Nanobody replacements against a peptidase M15A domain

The starting design is a nanobody (VHH) modelled against strands and loops of a peptidase M15A C-terminal domain-containing protein, which it meets through CDR2, CDR3 and part of its framework. All structures and binding effects here are inferred by computation, not observed in experiments.

Target sequence: MLITPHFTLDEMTVSQLAAREGFDNAPPLEARANLQLLCGALEQVRALFDAPIIISSGYRSERVNRLIGGASDSQHVQGLAADFTVIEVSPRETVRRISKSAVPFDQLILEFDRWVHLSVTRGTPRRQVLTMRKGSGYLAGLQ

Starting nanobody: QVQLQESGGGLVQAGGSLRLSCAASGNIFSLYPNGWYRQAPGKEREFVAAINPEDATKYADSVKGRFTISRDNAKNTVYLQMNSLKPEDTAVYYCASDFGRYWGQGTQVTVSS

Backbone model:
């Protein structure tokens, strides 16, 4: 089922943990509606790079989020965040270009130099750019 | 210095199957996304499939449901299982890693009617 032209509900709700442990990761109606907003931003990312996007994590149920050690207030639990990479574009370059673009985001995080975390909000976006590193935690800006 | 080597190509009848392999000389597939691309004569190279270190995958619409990408980190190898092959799948198939930094030399896949 397509949410937007390039993103499906299945890829935005994939959880290998849920599949392995035999429980679902189906979003409730509010989170499903939030995925529409999120995928709209991801479509703008896809257009910016003219390249496919690999989603590694989108919506996480509270159960999935707890089991992986996610924060209790994670935007993934609300269907407002995705972890992804862009084909043939490094995560660092992805963050750099999104941060200077008109793509809407609340948080934009380079995580471990390996993927990008992008969140959206229905309120006023912070447009906060962060870098996450092992040991140091979150650092302001693209480090 | 990472080197990628594709194997498993060949001639197959339409409806048949092939499994491509991409072996790396370095320990990169647990760290970076890997992808398969193809180029038919007279056409531009096109994306086929990709897998990242978290085992998330993406497929071109033309191959969804027929092709499966997988990874074996112990063997430092990425695979492309190609089922229900069509003549339109005829191309040289390339393995790429590290967001397009490393490319193999390609393996020919020919699908006859």
């Amino acid at each position: 089922m397509l949410i937007t032209p390039h993103f499906t509900l299945d890829e935005m709700t994939v959880s290998q943990l849920a599949a392995r442990e035999g429980f679902d990761n189906a979003p409730p109606l509010e989170a499903r509606a939030n995925l529409q907003l999120l995928c709209g931003a991801l479509e703008q990312v896809r257009a910016l790079f003219d390249a496919p996007i690999i989603i590694s994590s989108g919506y996480r149920s509270e159960r999935v989020n707890r089991l992986i050690g996610g924060a209790s207030d994670s935007q993934h639990v609300q269907g407002l965040a995705a972890d992804f990479t862009v084909i043939e574009v490094s995560p660092r370059e992805t963050v750099r270009r999104i941060s200077k673009s008109a793509v809407p985001f609340d948080q934009l995080i380079l995580e471990f130099d390996r993927w990008v975390h992008l969140s959206v909000t229905r309120g006023t976006p912070r447009r906060q750019v962060l870098t996450m590193r092992k040991g140091s935690g979150y650092l302001a800006g693209l480090q | 210095q990472v080197q990628l080597q594709e194997s498993g190509g060949g001639l197959v009848q339409a409806g048949g199957s092939l499994r491509l392999s991409c072996a790396a000389s370095g320990n990169i597939f647990s760290l970076y996304p890997n992808g398969w691309y193809r180029q038919a004569p007279g056409k531009e190279r096109e994306f086929v499939a990709a897998i990242n270190p978290e085992d998330a995958t993406k497929y071109a619409d033309s191959v969804k449901g027929r092709f499966t990408i997988s990874r074996d980190n112990a063997k430092n190898t990425v695979y492309l299982q190609m089922n229900s092959l069509k003549p339109e799948d005829t191309a040289v198939y390339y393995c790429a890693s590290d967001f397009g930094r490393y490319w193999g030399q390609g393996t020919q896949v020919t699908v006859s009617s």

Numbering runs sequentially along each chain, not by an antibody scheme. In the binder's framework, Tyr37 hydrogen-bonds to and rests against target Glu88, while Phe47 lies on target Pro52 and Ile87. In CDR2, Asn52 meets target Ile54, Glu54 and Ala56 meet target Ser56, and Lys58 reaches target His6, Glu11 and Pro52. In CDR3, Phe99 covers target Thr85 and Glu88 through Pro91. Every replacement is made in the binder, on the baseline: the best design so far.

1. Pro33 grazes target Thr85. Lys58 hydrogen-bonds to the target's His6 backbone, forms a salt bridge with its Glu11 and leans on its Pro52. How does p.Pro33Gln + p.Lys58Asn affect predicted binding? Result: Very negatively. No reliable pose emerges. Asparagine is short and neutral, so it probably forfeits the salt bridge, although losing the rigid proline may also matter.

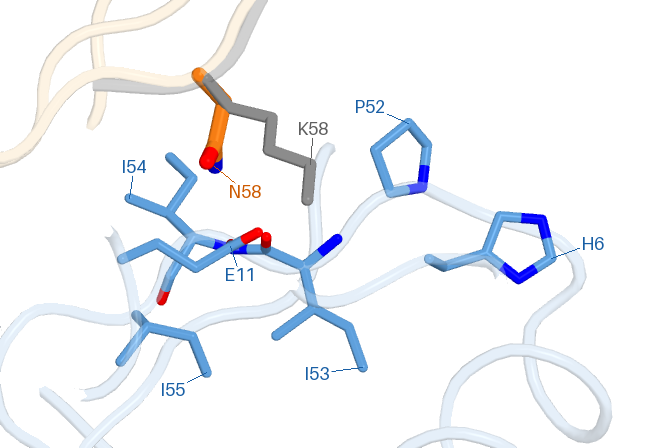
p.Lys58Asn overlaid on the baseline pose near target His6 and Glu11, with the old side chain gray, the new one orange and target residues blue. The close-ups each come from a single predicted structure, whose polar contacts are dashed; the text counts only contacts that most of the models share.

2. Lys58 pairs with target Glu11, and Phe99 lies along the target's Glu88–Pro91 stretch. Claim: p.Lys58Tyr + p.Phe99Lys is predicted to beat the baseline. Agree or disagree? Result: Disagree; it is predicted to bind far worse, with no dependable placement. A charge pair and an aromatic contact are removed together, so their costs cannot be separated.

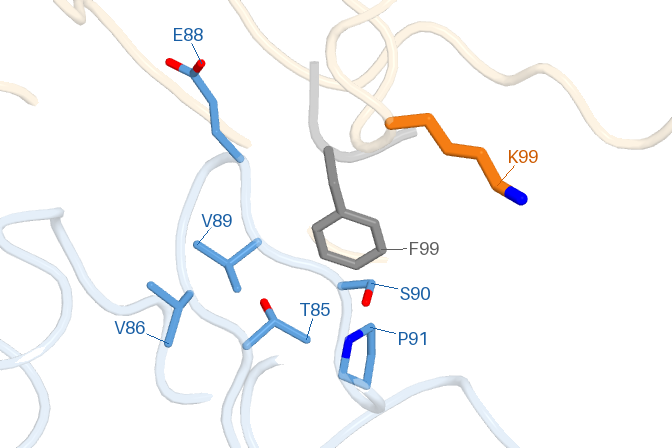
p.Phe99Lys overlaid on the baseline pose, beside target Thr85 and Glu88–Pro91.

3. Leu31 in CDR1 brushes target Arg114, while Gly100 in CDR3 has no steady partner. What is the expected outcome of p.Leu31Thr + p.Gly100Arg? Result: Likely impaired, with an uncertain pose. The sparse original contacts do not explain this, though glycine's flexibility may help seat the neighbouring binder Phe99.

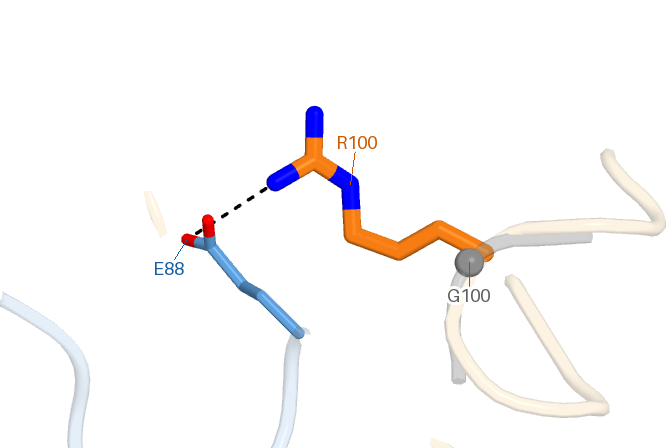
p.Gly100Arg with target Glu88.

4. Ser30 lightly touches target Arg114, and Ala50 just reaches target Ile54 and Ile87. How does p.Ser30Thr + p.Ala50Leu affect modelled binding? Result: Very negatively. The nanobody has no convincing placement. Leucine suits isoleucines chemically but may be too large for this space; the threonine could also contribute.

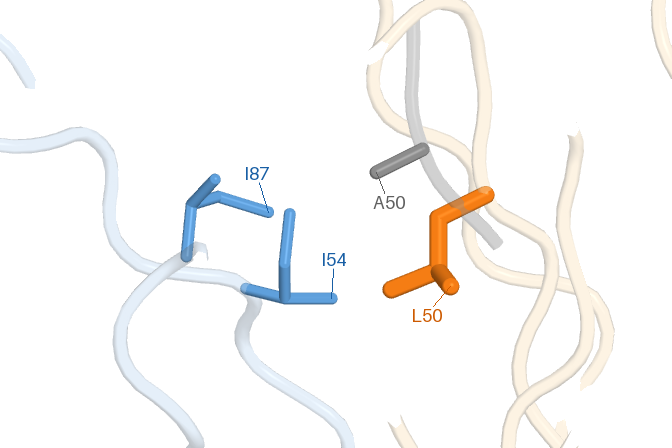
p.Ala50Leu with target Ile54 and Ile87.

5. Phe99 spans target Thr85 and Glu88–Pro91, whereas Gly100 makes no lasting contact. Claim: p.Phe99Val + p.Gly100Asn improves predicted binding. Agree or disagree? Result: Disagree; predicted binding is worse and the pose is unresolved. Valine is hydrophobic but probably too short to cover what the ring covers, and asparagine may restrict the loop.

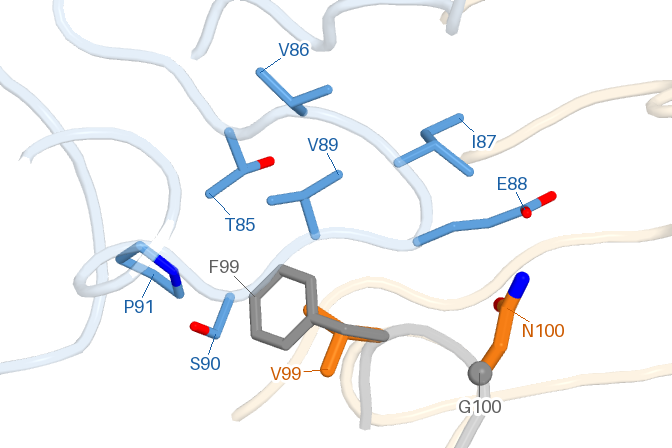
p.Phe99Val + p.Gly100Asn with target Thr85–Pro91.

6. Lys58 offers its positive tip to target Glu11 and the target's His6 backbone. What outcome is expected for p.Lys58Glu? Result: Likely severely impaired, with no trustworthy pose. This single replacement isolates position 58. Glutamate would face another negative charge and cannot donate the hydrogen bond, which plausibly explains the loss.

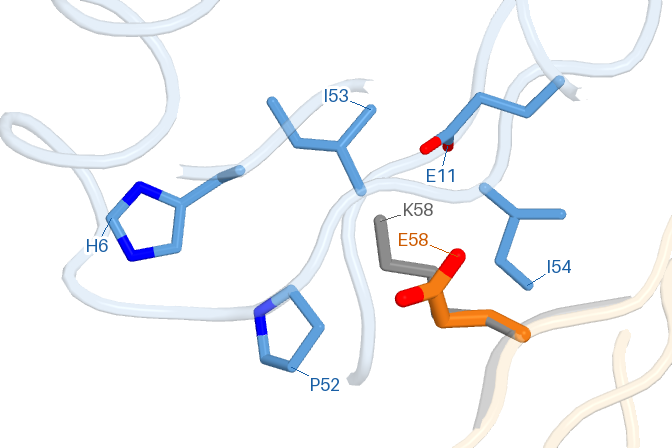
p.Lys58Glu overlaid on the baseline pose, near target His6, Glu11 and Pro52.

7. Asp55 in CDR2 skims target Gln16, and Phe99 rests on target Thr85 and Glu88–Pro91. How does p.Asp55Ser + p.Phe99Tyr affect predicted binding? Result: Positively, and both replacements enter the baseline. Ser55 still only skims target Gln16, while Tyr99 covers target Glu88–Pro91 but no longer presses on Thr85. Tyrosine keeps the ring and adds a hydroxyl that may suit this partly polar stretch, and serine removes a negative charge. The contacts do not reveal which helps.

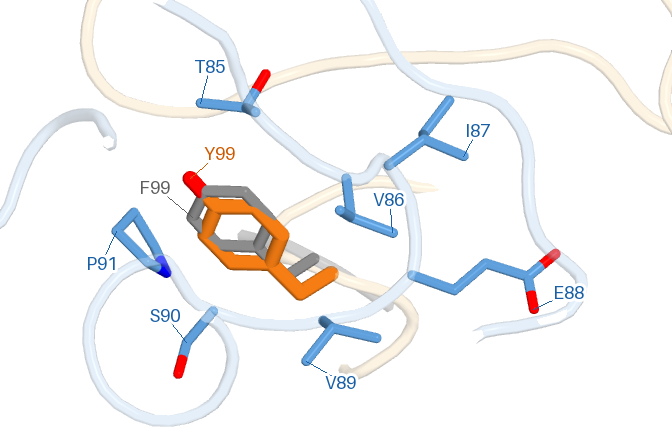
p.Phe99Tyr with target Thr85–Pro91.

8. Arg101 in CDR3 has no consistent contact with the target. Claim: p.Arg101Asn gives a better predicted binder than the baseline. Agree or disagree? Result: Disagree; it is expected to bind worse. Asn101 also lacks a steady partner, so direct contacts offer no explanation. An effect on loop shape or overall charge is possible.

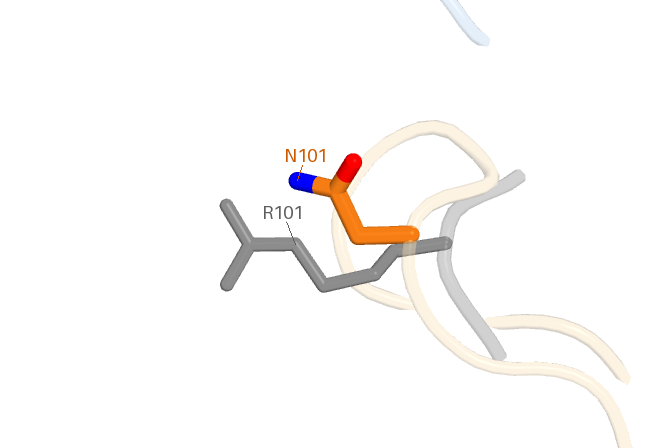
p.Arg101Asn, with no target residue close enough to draw.

9. Tyr99 lays its ring against target Glu88–Pro91. What is the expected outcome of p.Tyr99Met? Result: Likely much impaired, and the complex cannot be placed reliably. Methionine is sizeable and hydrophobic, so the loss suggests that this surface prefers a flat, rigid ring to a flexible chain.

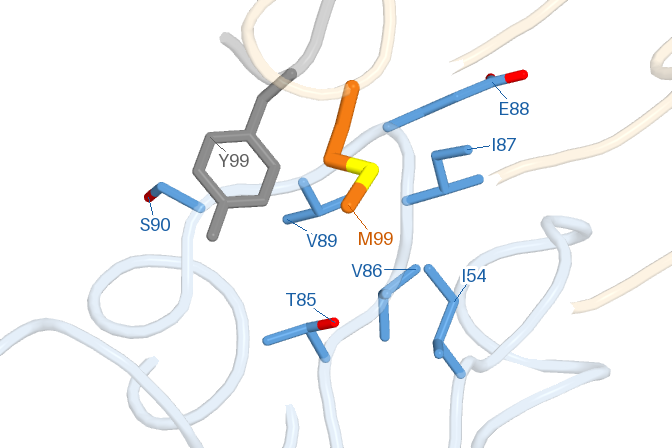
p.Tyr99Met overlaid on the baseline pose, near target Ile54 and Thr85–Ser90.

10. Tyr99 contacts the target's acidic Glu88, along with its Val89, Ser90 and Pro91. How does p.Tyr99Lys affect computed binding? Result: Very negatively. No settled pose is found. Any attraction between lysine and target Glu88 apparently fails to make up for the ring's broad contact.

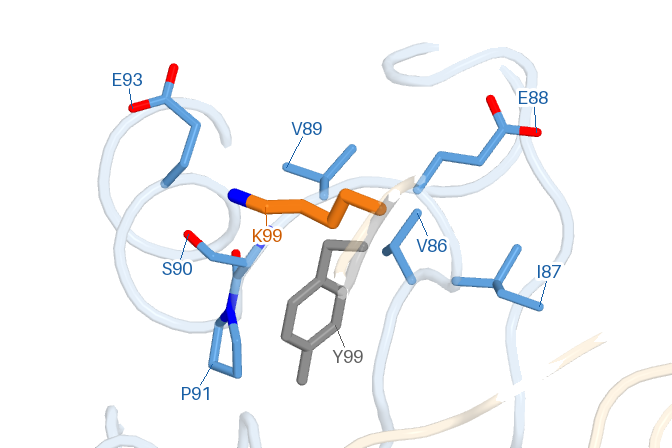
p.Tyr99Lys overlaid on the baseline pose, near target Val86–Pro91 and Glu93.

11. Lys58 bonds with target His6 and Glu11, while Tyr99 covers target Glu88–Pro91. Claim: p.Lys58His + p.Tyr99Asp strengthens modelled binding. Agree or disagree? Result: Disagree; modelled binding is far worse and the placement is doubtful. Histidine is shorter than lysine and mostly neutral, while aspartate lacks a ring and may repel target Glu88. Either could be responsible.

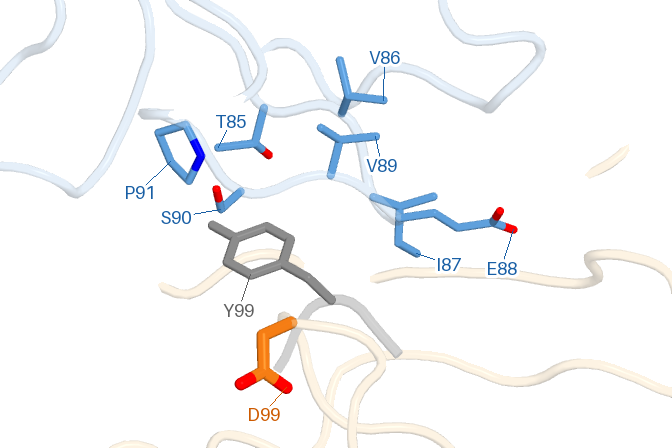
p.Tyr99Asp overlaid on the baseline pose, beside target Thr85–Pro91.

12. Lys58 links the target's His6 backbone and Glu11 side chain. What outcome is expected for p.Lys58Phe? Result: Likely greatly impaired, with no credible pose. Phenylalanine can form neither polar bond, and hydrophobic bulk seems no substitute, even with target Pro52 and Ile54 nearby.

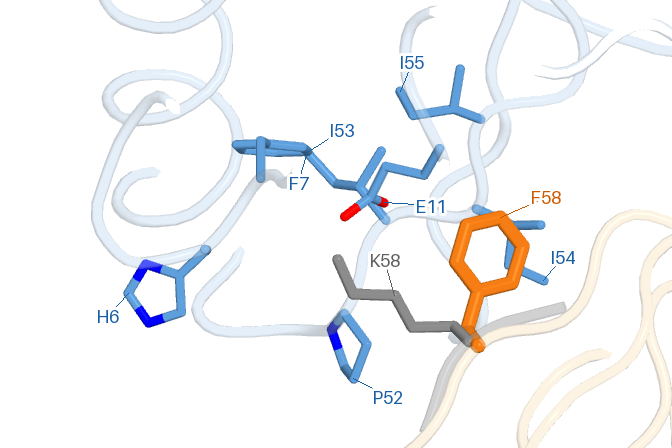
p.Lys58Phe overlaid on the baseline pose, near target His6, Glu11 and Pro52–Ile55.

13. Pro33 now grazes target Ile54, Thr85 and Ile87, and Thr57 brushes target Ile54. How is predicted binding affected by p.Pro33Ser + p.Thr57Tyr? Result: It isn't, really, so the baseline stays. Ser33 and Tyr57 each make glancing contact with target Ile54, and binder Tyr99 gains packing against target Thr85. Both replaced positions seem peripheral enough to tolerate these side chains.

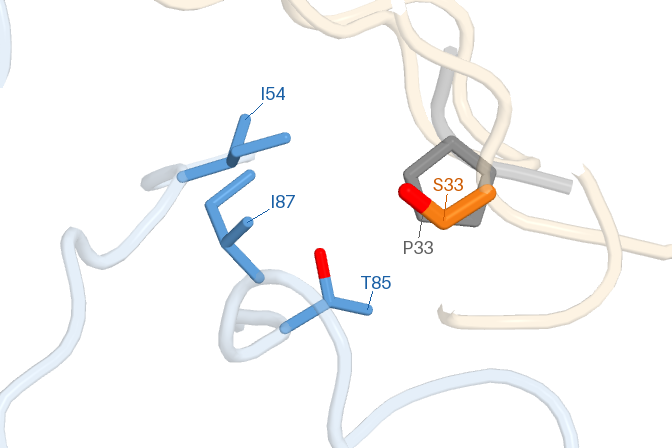
p.Pro33Ser with target Ile54, Thr85 and Ile87.

14. Gly35 scarcely reaches target Ile87, and Tyr99 rests along target Glu88–Pro91. Claim: p.Gly35His + p.Tyr99Thr is predicted to outdo the baseline. Agree or disagree? Result: Disagree; it is predicted to bind far worse, without a well-defined pose. Losing the ring could suffice, as trials 9 and 10 suggest, but histidine may also crowd target Ile87.

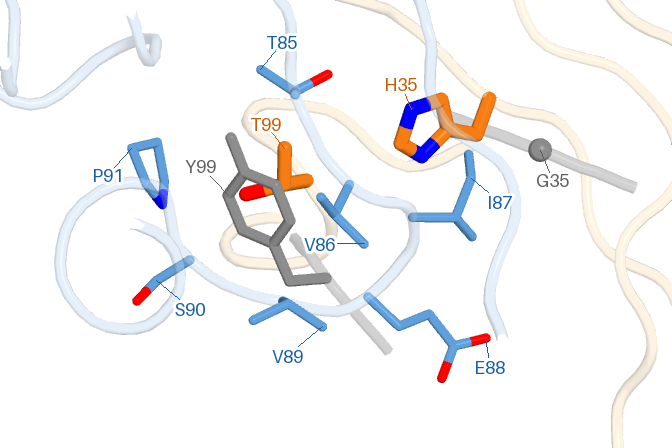
p.Gly35His + p.Tyr99Thr with target Thr85–Pro91.

15. Gly35 in CDR1 only brushes target Ile87, against which Ala50 in CDR2 now packs. What is the expected outcome of p.Gly35Ala + p.Ala50Gly? Result: Likely improved, and both replacements join the baseline. Ala35 presses on target Ile87, while Gly50 lightly touches target Ile54 and Ile87. In effect, a methyl group moves from one position to another, perhaps fitting the isoleucine better. Neither replacement is tested alone.

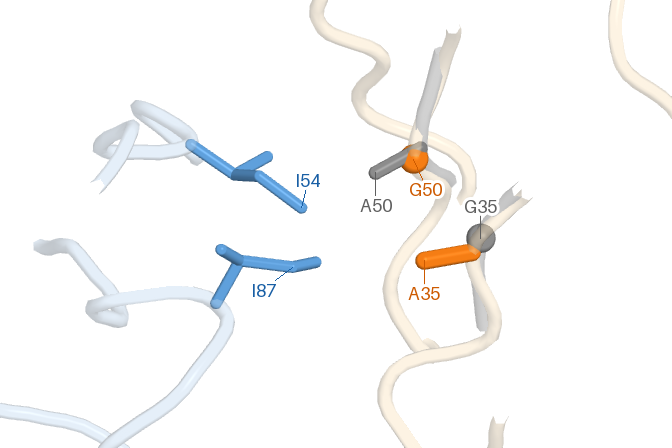
p.Gly35Ala + p.Ala50Gly with target Ile54 and Ile87.

16. Asn52 sits against target Ile54 and, in this baseline, hydrogen-bonds to target Ser56. How does p.Asn52Thr affect predicted binding? Result: Positively, and it is carried forward. Thr52 keeps the packing but loses the hydrogen bond. Elsewhere, binder Ser30 gains a backbone hydrogen bond with target Arg114, and binder Glu54 forms a salt bridge with that arginine and packs against target Trp115. Threonine's compact, branched side chain may suit the isoleucine and let the loops settle into these contacts.

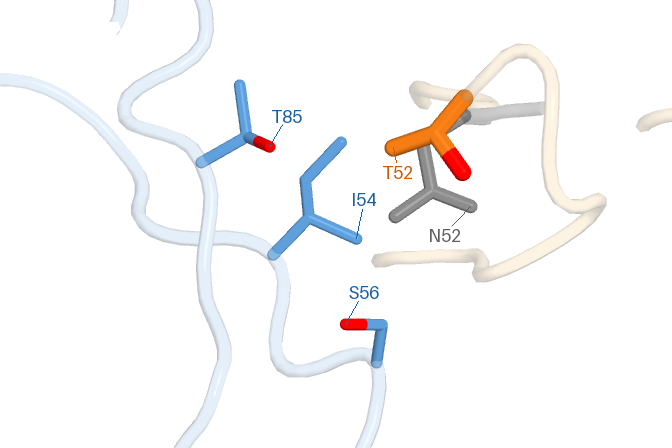
p.Asn52Thr with target Ile54, Ser56 and Thr85.

17. Ala56 rests on target Ser56, while Lys58 bonds with target His6 and Glu11 and lies against target Ile54. Claim: p.Ala56Val + p.Lys58Thr improves computed binding. Agree or disagree? Result: Disagree; computed binding is far worse, with no reliable placement. Threonine lacks lysine's reach and charge, a likely cause, although the bulkier valine may add crowding.

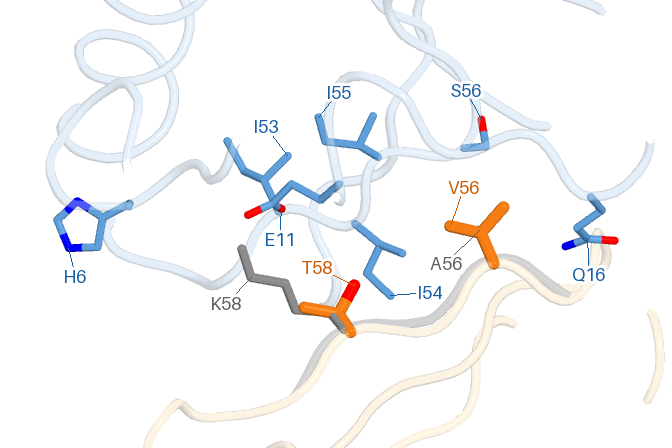
p.Ala56Val + p.Lys58Thr overlaid on the baseline pose, near target His6, Glu11, Ile54 and Ser56.

The best design overall comes from trial 16 and carries p.Gly35Ala + p.Ala50Gly + p.Asn52Thr + p.Asp55Ser + p.Phe99Tyr. It is predicted to bind far better than the start, with a confidently modelled interface.

Final nanobody: QVQLQESGGGLVQAGGSLRLSCAASGNIFSLYPNAWYRQAPGKEREFVAGITPESATKYADSVKGRFTISRDNAKNTVYLQMNSLKPEDTAVYYCASDYGRYWGQGTQVTVSS

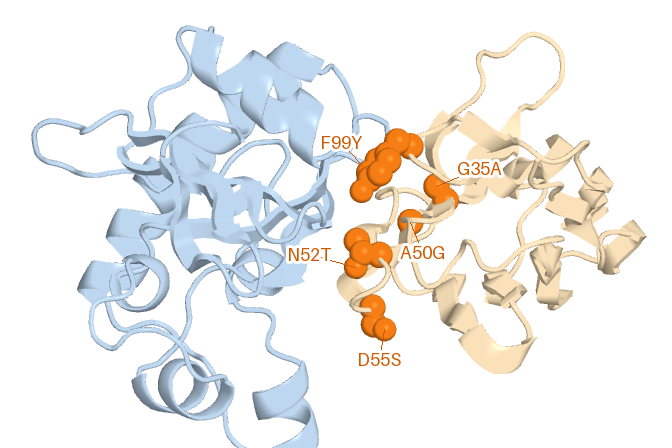
The final complex, with the target pale blue, the binder pale orange and side chains that differ from the start as orange spheres.

For this target, the predictions favor lysine at binder position 58, reaching the target's Glu11 and His6 backbone, and an aromatic ring at binder position 99, lying across target Thr85 and Glu88–Pro91. The best design uses tyrosine there. Every variant that gives up the lysine or the ring is predicted to bind worse.

Around target Ile54 and Ile87, they favor small binder side chains: Ala35 together with Gly50, and Thr52. Binder Ser30 and Glu54 then engage target Arg114. Binder Tyr37 on target Glu88, Phe47 on target Pro52 and Ile87, and Ala56 on target Ser56 complete the interface, though none is tested alone.

The predictions also favor keeping binder Arg101, despite its lack of steady contact. More tentatively, since the evidence comes from paired replacements, they argue against bulky residues at binder positions 35 and 50 and against replacing binder Gly100.